The starting design is a nanobody that sits across a group of loops and neighbouring strands on its target, a biotin-requiring enzyme from Arthrobacter (possibly a single domain of it). All structures here are computed, so every effect on binding is a prediction and not a measurement.

Target sequence: MEILFPMMSGDPAEPGVLLEWRAPDGSAVAAYQVIAEVTVNKFDAEINTPVAGTLAWVVAEGDEVAQGAVIATIE

Starting nanobody: QLQLVESGGGLVQAGGSLRLSCTASGSPISMGWFRQGPGKEREFVASIDWNSGITYYVDSVKGRFTISRDNAKNTLYLQMNSLKSEDTAVYYCAAATRSGSEIYYHWGKGTRVTVSS

The two are predicted to dock like this:
Amino acid sequence: MEILFPMMSGDPAEPGVLLEWRAPDGSAVAAYQVIAEVTVNKFDAEINTPVAGTLAWVVAEGDEVAQGAVIATIE
Amino acid sequence: QLQLVESGGGLVQAGGSLRLSCTASGSPISMGWFRQGPGKEREFVASIDWNSGITYYVDSVKGRFTISRDNAKNTLYLQMNSLKSEDTAVYYCAAATRSGSEIYYHWGKGTRVTVSS
Repeated sequence: MEILFPMMSGDPAEPGVLLEWRAPDGSAVAAYQVIAEVTVNKFDAEINTPVAGTLAWVVAEGDEVAQGAVIATIE
Repeated sequence: QLQLVESGGGLVQAGGSLRLSCTASGSPISMGWFRQGPGKEREFVASIDWNSGITYYVDSVKGRFTISRDNAKNTLYLQMNSLKSEDTAVYYCAAATRSGSEIYYHWGKGTRVTVSS
């Protein structure tokens, strides 16, 4: 399952930032566990996973990320 | 192309509830609600990733608004409870699609919500 950077602003070109990973790369995560914190323009959000599985990071902490881009997978 | 049809707006007393609906004609990667109050810029309200179902809210609506989807009907919902006068706005449905490496937003025409005191 792909986890996307959320839609959080009206301009898809407005860059987001992955602020912090809340679970290690390659770790097992539970359903509804918070895995990351992100921001676009002054709005922060926590991202949780809808399913249990193995977390794989696609981007690093501090990366600029487009809204709608894949940031992680849960397998 | 992807078309969005909104409904459910209207006039409601403060403390009341409304439910907005938006039906999409295509396959978005995410959908959301934005609103534009009088004399203001359009602002983010809530969004949902279409496949994963993960939801996001602006702080001012957390606990009062609930975004949801029905994948079988390709329909987005916004349940608005405990409405306040500052919620008065035109509410726009938005959908994101991916084409190659590009993300495109598609917008509905909006539905007006007026909250009277």

Numbering is sequential along each chain and follows no antibody scheme. The binder's Phe34, Phe44, Ser47, Ala94, Tyr105 and Trp107 gather around the target loop running from Met7 to Pro12. On one side, binder Ile29, Arg98 and Ile103 meet a second loop at target Gly68. On the other, binder Ile54 lies against target Ile3 and Pro50, binder Tyr56 against target Pro6, Ala45 and Ile47, and binder Val58 against target Phe43. Each trial mutates the best design so far, called the reference, and is compared with it.

Trial 1, I103V, is expected to leave binding about the same. The binder's isoleucine touches target Pro12 and Gly68, while valine, one carbon shorter, reaches only Gly68. The contact with Pro12 appears dispensable from this position.

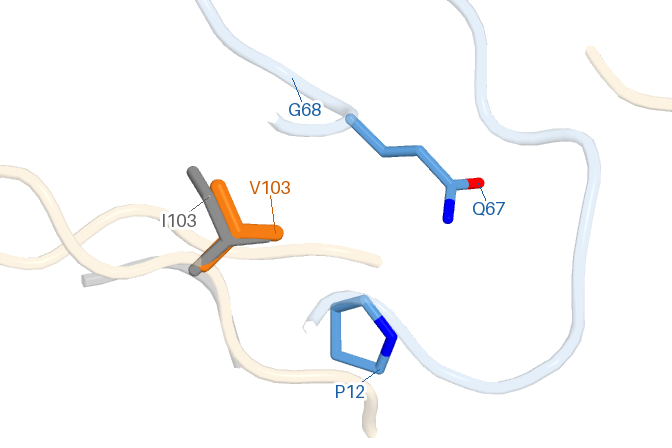
I103V near target Pro12, Gln67 and Gly68, with the old side chain in gray, the new one in orange and target residues in blue. Throughout, dashed lines are the polar contacts of just the one model drawn; the text goes by what most predictions agree on, which may be fewer bonds.

Trial 2 makes S99R, with no real change predicted. Neither serine nor arginine forms a lasting contact with the target, so the added positive charge probably has no partner.

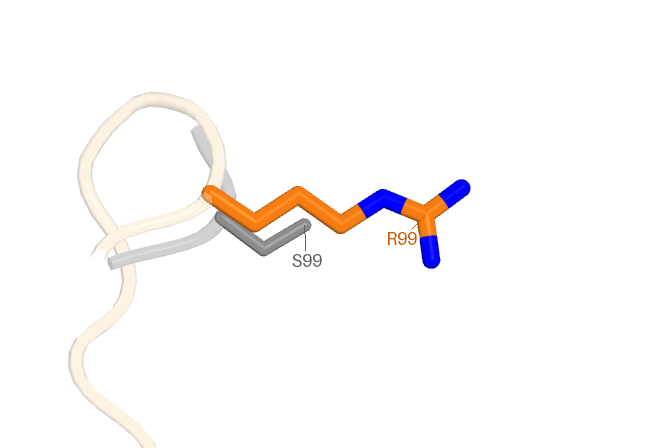
S99R, with no target residue close enough to be drawn.

In trial 3, Y105L is expected neither to help nor to hurt. The binder's tyrosine rests on target Met7, Gly10 and Pro12 and hydrogen-bonds to Gln67 and the Ser9 backbone. Leucine keeps the packing and gives up the bonds, while elsewhere some contact shifts from target Leu4 and Met7 to Met8 and Phe43. Nonpolar coverage of the loop may matter more here than hydrogen bonding.

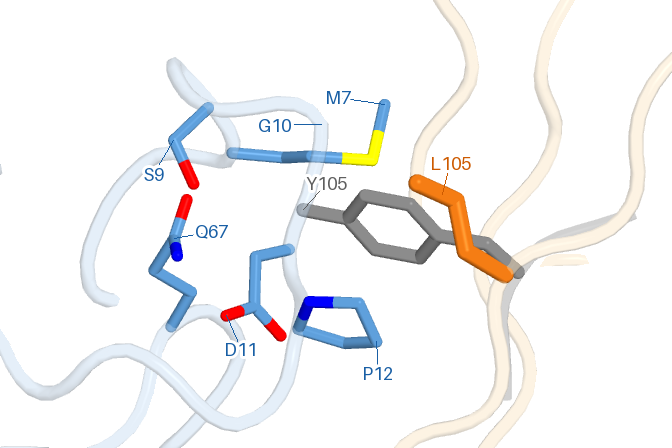
Y105L among target Met7, Ser9, Gly10, Pro12 and Gln67.

Trial 4, I29N, makes little difference to predicted binding. The binder's isoleucine lies against target Leu4 and Gly68, whereas asparagine only grazes Leu4. Binder Arg98 loses its hydrogen bond, but binder Arg42 and Tyr105 gain bonds to the target backbone at Gly10 and Gln67, respectively, so gains may offset losses.

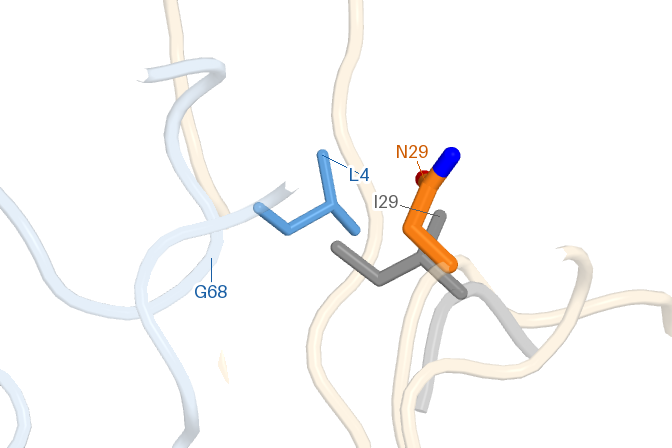
I29N beside target Leu4 and Gly68.

Trial 5 combines S30Q+Y105K, and the pair is expected to hurt badly. In the reference, binder Ser30 just brushes target Met7 and binder Tyr105 covers the adjoining loop. The variant cannot be placed reliably on the target. A charged lysine may suit that largely nonpolar patch poorly, but this trial does not separate the two mutations.

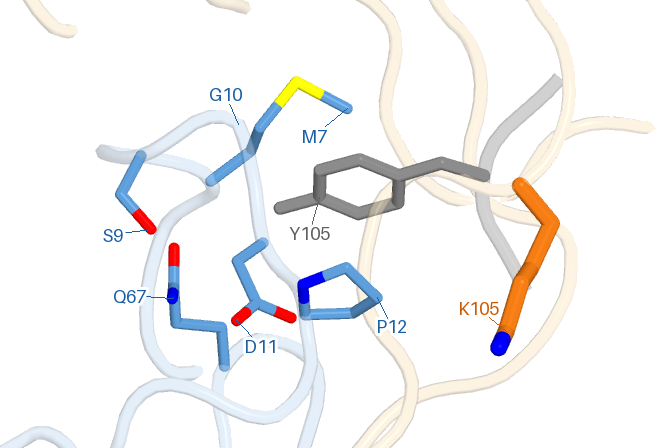
Y105K, with the variant laid onto the earlier design's pose, near target Met7, Gly10, Pro12 and Gln67.

S52W, in trial 6, is expected to hurt. The binder's serine hardly reaches target Met1 and Pro50; tryptophan packs against both and hydrogen-bonds to the Glu2 backbone. Binder Ile54 meanwhile leaves target Ile3. These contacts do not readily explain the decline, and they show that touching more of the target need not improve a design.

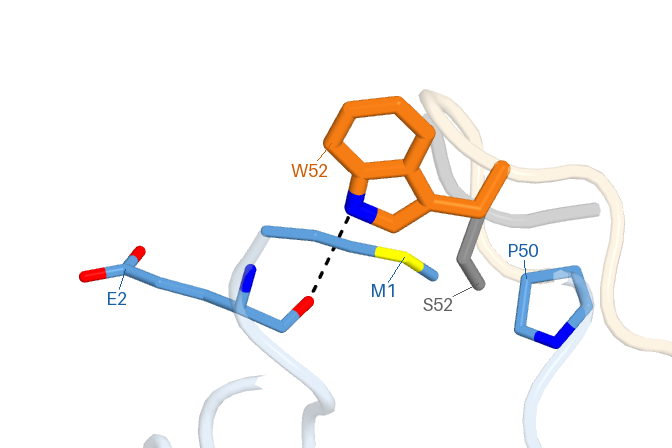
S52W next to target Met1, Glu2 and Pro50.

Trial 7 makes S47G, which is expected to hurt greatly. The binder's serine touches target Met7 and hydrogen-bonds to its backbone, and glycine does neither. Binder Phe34 also moves off target Gly10, and binder Asp59 ends up near the similarly charged target Glu37. The small hydroxyl side chain plausibly holds the central loop in register.

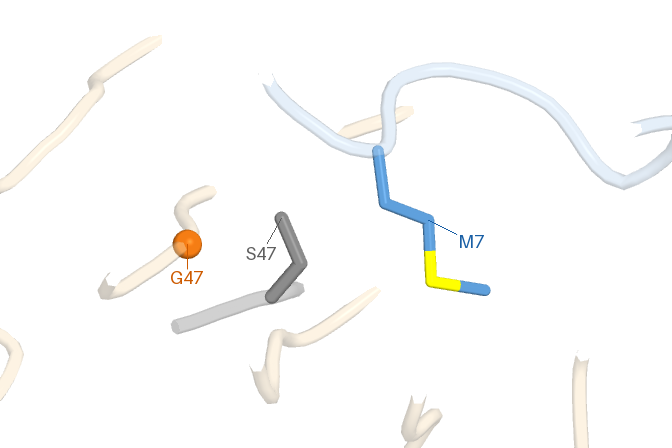
S47G beside target Met7.

With I29Y, trial 8 is expected to hurt binding. Tyrosine meets the same target residues as isoleucine, Leu4 and Gly68, while binder Ile54 loses target Ile3. That loss also accompanies the harmless asparagine mutation, so the contacts offer no clear cause. The ring may simply be too bulky.

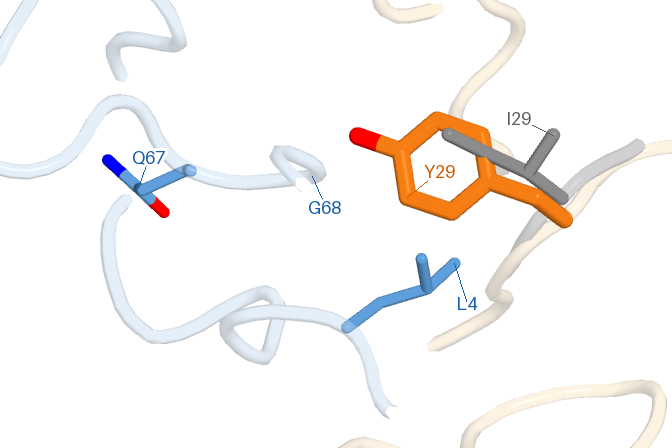
I29Y near target Leu4, Gln67 and Gly68.

Trial 9, Y105R, is expected to hurt severely. No dependable binding pose emerges, so there is nothing to compare with the tyrosine's packing and hydrogen bonds. Since leucine is tolerated, the likely problem is a charged group facing target Met7 and Pro12, which would also fit the lysine-containing variant.

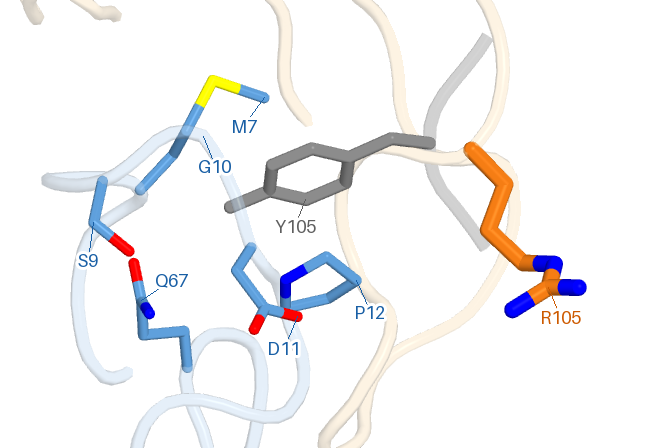
Y105R, with the variant laid onto the earlier design's pose, near target Met7, Gly10, Pro12 and Gln67.

In trial 10, Y105N is expected to hurt a great deal. Asparagine retains none of the tyrosine's steady contacts and the pose shifts, with binder Phe34 leaving target Met7 and Gly10 and picking up Met8. Avoiding charge is apparently not enough: the position seems to need a sizeable hydrophobic surface.

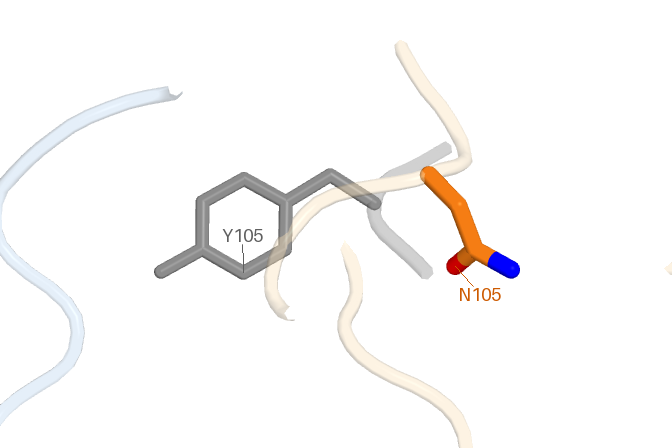
Y105N, with the old binder laid onto the new pose and no target residue close enough to be drawn.

Trial 11 brings D49F+Y56M, a combination expected to hurt heavily. Beforehand, binder Asp49 skims target Leu4 and Pro6, and binder Tyr56 covers target Pro6, Ala45 and Ile47. Afterwards the binder's placement is too uncertain to read contacts from, and either mutation, or both, could be responsible.

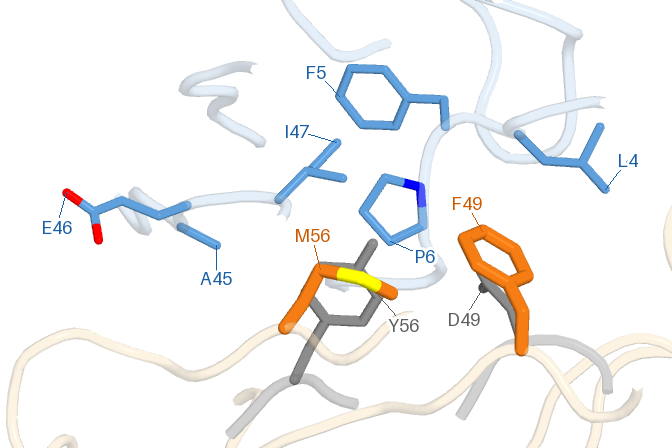
D49F+Y56M near target Leu4, Pro6, Ala45 and Ile47.

Trial 12 brings S30M+S101G, and together they are expected to help. Where binder Ser30 scarcely reaches target Met7, methionine settles against Pro6, Met7 and Gly68, and binder Asp49 now packs against target Leu4. Binder position 101 has no steady target contact before or after. A flexible, nonpolar chain filling space between the two target loops is a plausible explanation, although neither mutation is tested alone. Both carry forward into the new reference.

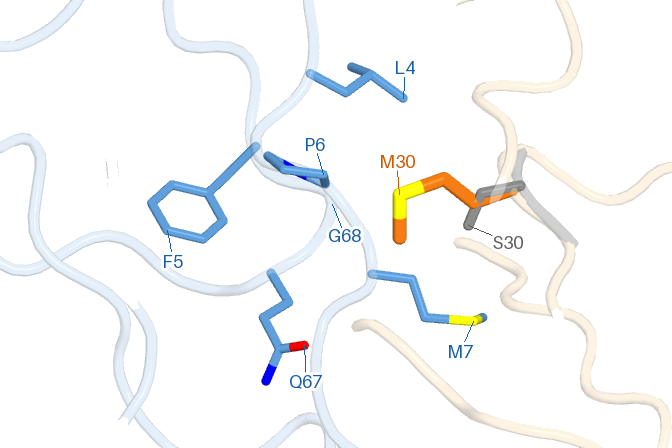
S30M among target Leu4, Pro6, Met7 and Gly68.

D49H, in trial 13, is expected to hurt sharply. Histidine touches target Leu4 just as aspartate does, and binder Ile54 loses target Ile3, which hardly accounts for so large an effect. The earlier phenylalanine-containing variant also fares poorly, so this site may disfavor rings or rely on the small acidic side chain.

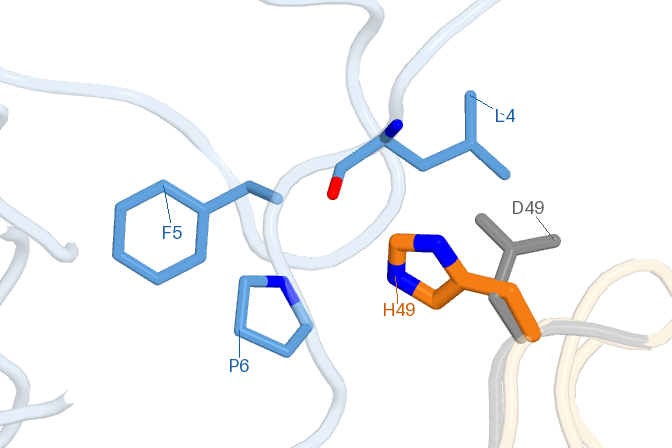
D49H beside target Leu4, Phe5 and Pro6.

Trial 14 makes Y105W and is expected to hurt. Tryptophan lies on target Met7, Pro12 and Gln67 but lacks the tyrosine's hydrogen bonds and its contact with Gly10. Binder Met30, Ile54 and Ile103 also lose some packing. Leucine manages without those bonds, so a poor fit of the larger ring is the likelier cause.

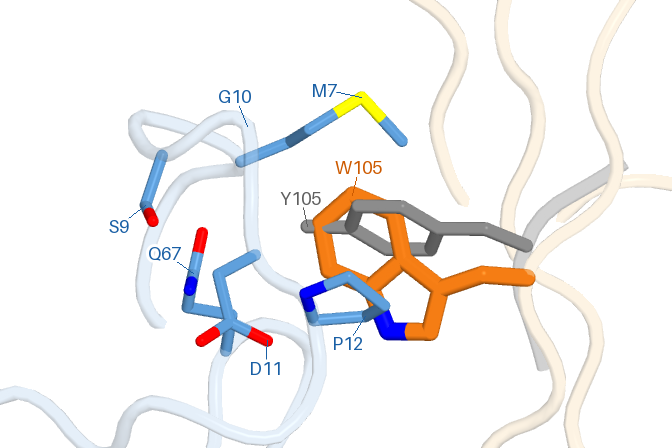
Y105W among target Met7, Ser9, Gly10, Pro12 and Gln67.

In trial 15, R98Y is expected to hurt. The binder's arginine hydrogen-bonds to the backbone of target Gly68, whereas tyrosine finds no stable contact. Arginine's long, flexible chain ends in hydrogen-bond donors, which probably lets it reach a carbonyl that the rigid ring cannot.

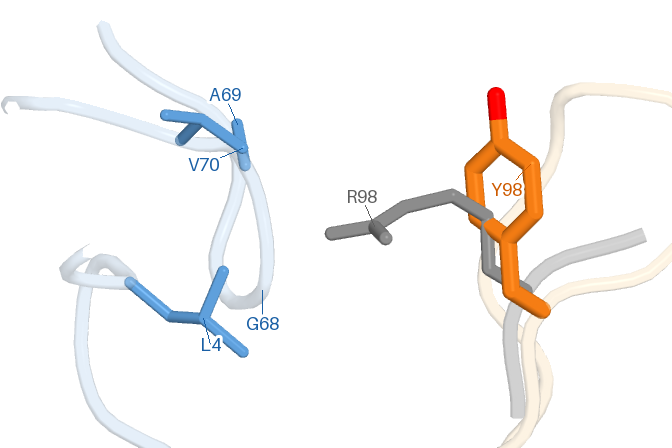
R98Y near target Leu4, Gly68, Ala69 and Val70.

Trial 16, I103W, is expected to hurt by a wide margin. The binder's isoleucine touches target Pro12 and Gly68; tryptophan spreads over Leu4, Gln67 and Gly68 and bonds to the backbone of the latter two. However, binder Ile29 and Asp49 lose target Leu4, and binder Met30 loses target Gly68. The large ring seems to gain its contacts by displacing its neighbours.

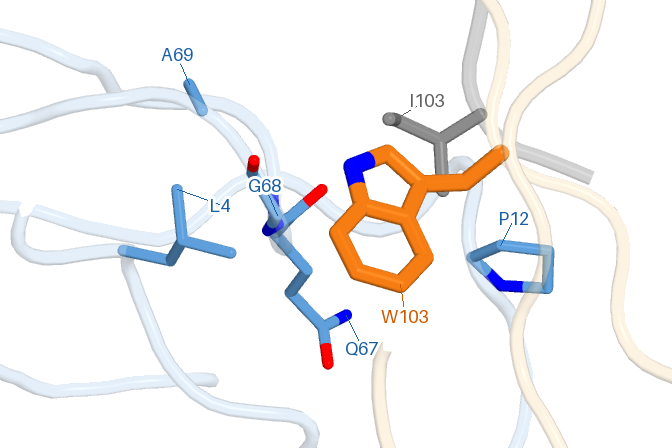
I103W among target Leu4, Pro12, Gln67 and Gly68.

The mutation in trial 17, A96Q, is expected to help. The binder's alanine is only in glancing contact with target Met7, while glutamine packs against it and hydrogen-bonds to the target's Gln67 backbone. The longer reach apparently outweighs the contacts lost between binder Met30 and target Gly68 and between binder Ile103 and target Pro12. A96Q joins the reference.

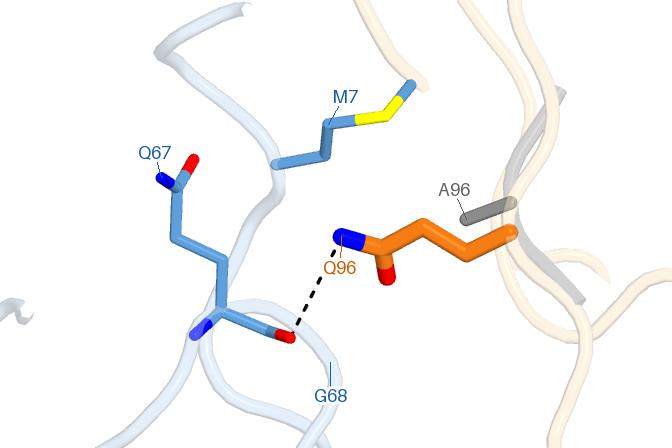
A96Q beside target Met7, Gln67 and Gly68.

Trial 18 makes Y56V, which is expected to help. In the reference, the binder's tyrosine touches target Pro6 and Ala45; valine keeps both and adds target Phe43, which binder Val58 gives up. Binder Phe44 gains target Met7, while binder Gln96 loses its hydrogen bond. A compact hydrophobic side chain may let this face settle more snugly. The variant becomes the reference.

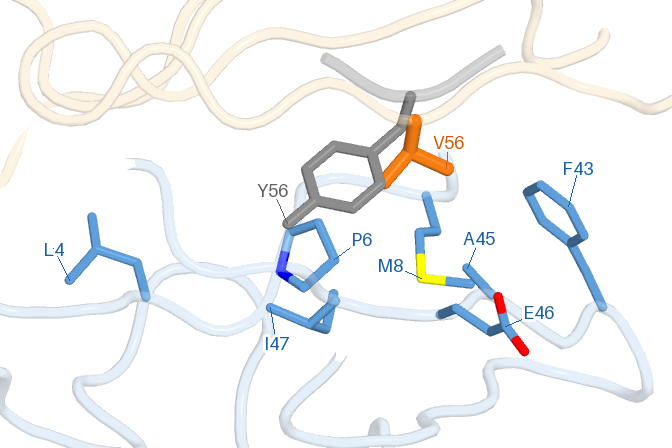
Y56V near target Pro6, Phe43, Ala45 and Ile47.

The best design overall carries S30M+Y56V+A96Q+S101G. It is predicted to bind far better than the starting nanobody, and its interface is modelled with confidence.

Final nanobody: QLQLVESGGGLVQAGGSLRLSCTASGSPIMMGWFRQGPGKEREFVASIDWNSGITVYVDSVKGRFTISRDNAKNTLYLQMNSLKSEDTAVYYCAAQTRSGGEIYYHWGKGTRVTVSS

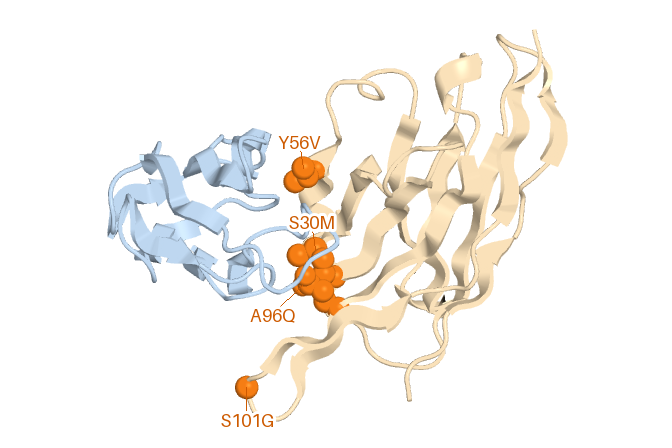
The whole final complex, with the target in pale blue, the binder in pale orange and the side chains that differ from the start as orange spheres.

The predictions favor a binder that encloses target Met7 and its loop with mostly nonpolar surface. In the best design, binder Met30, Phe34, Phe44, Ser47, Ala94, Gln96 and Tyr105 all touch that methionine. They also favor keeping hydrogen bonds to the target backbone, from a small hydroxyl at binder position 47 and a long donor at 98. Binder position 105 does best with a hydrophobic side chain of moderate size, tyrosine or leucine. Position 96 benefits from glutamine's reach, 56 from compact valine, and 49 is best left as aspartate. Methionine at 30 is supported only together with glycine at 101.

The predictions argue against positively charged or small polar residues at binder position 105, glycine at 47, and larger aromatic replacements at 29, 49, 52, 98, 103 and 105, even where they add contacts. Asparagine at 29, arginine at 99 and valine at 103 are tolerated without gain. Added bulk appears most useful where it fills space beside target Met7 and leaves the surrounding packing largely intact.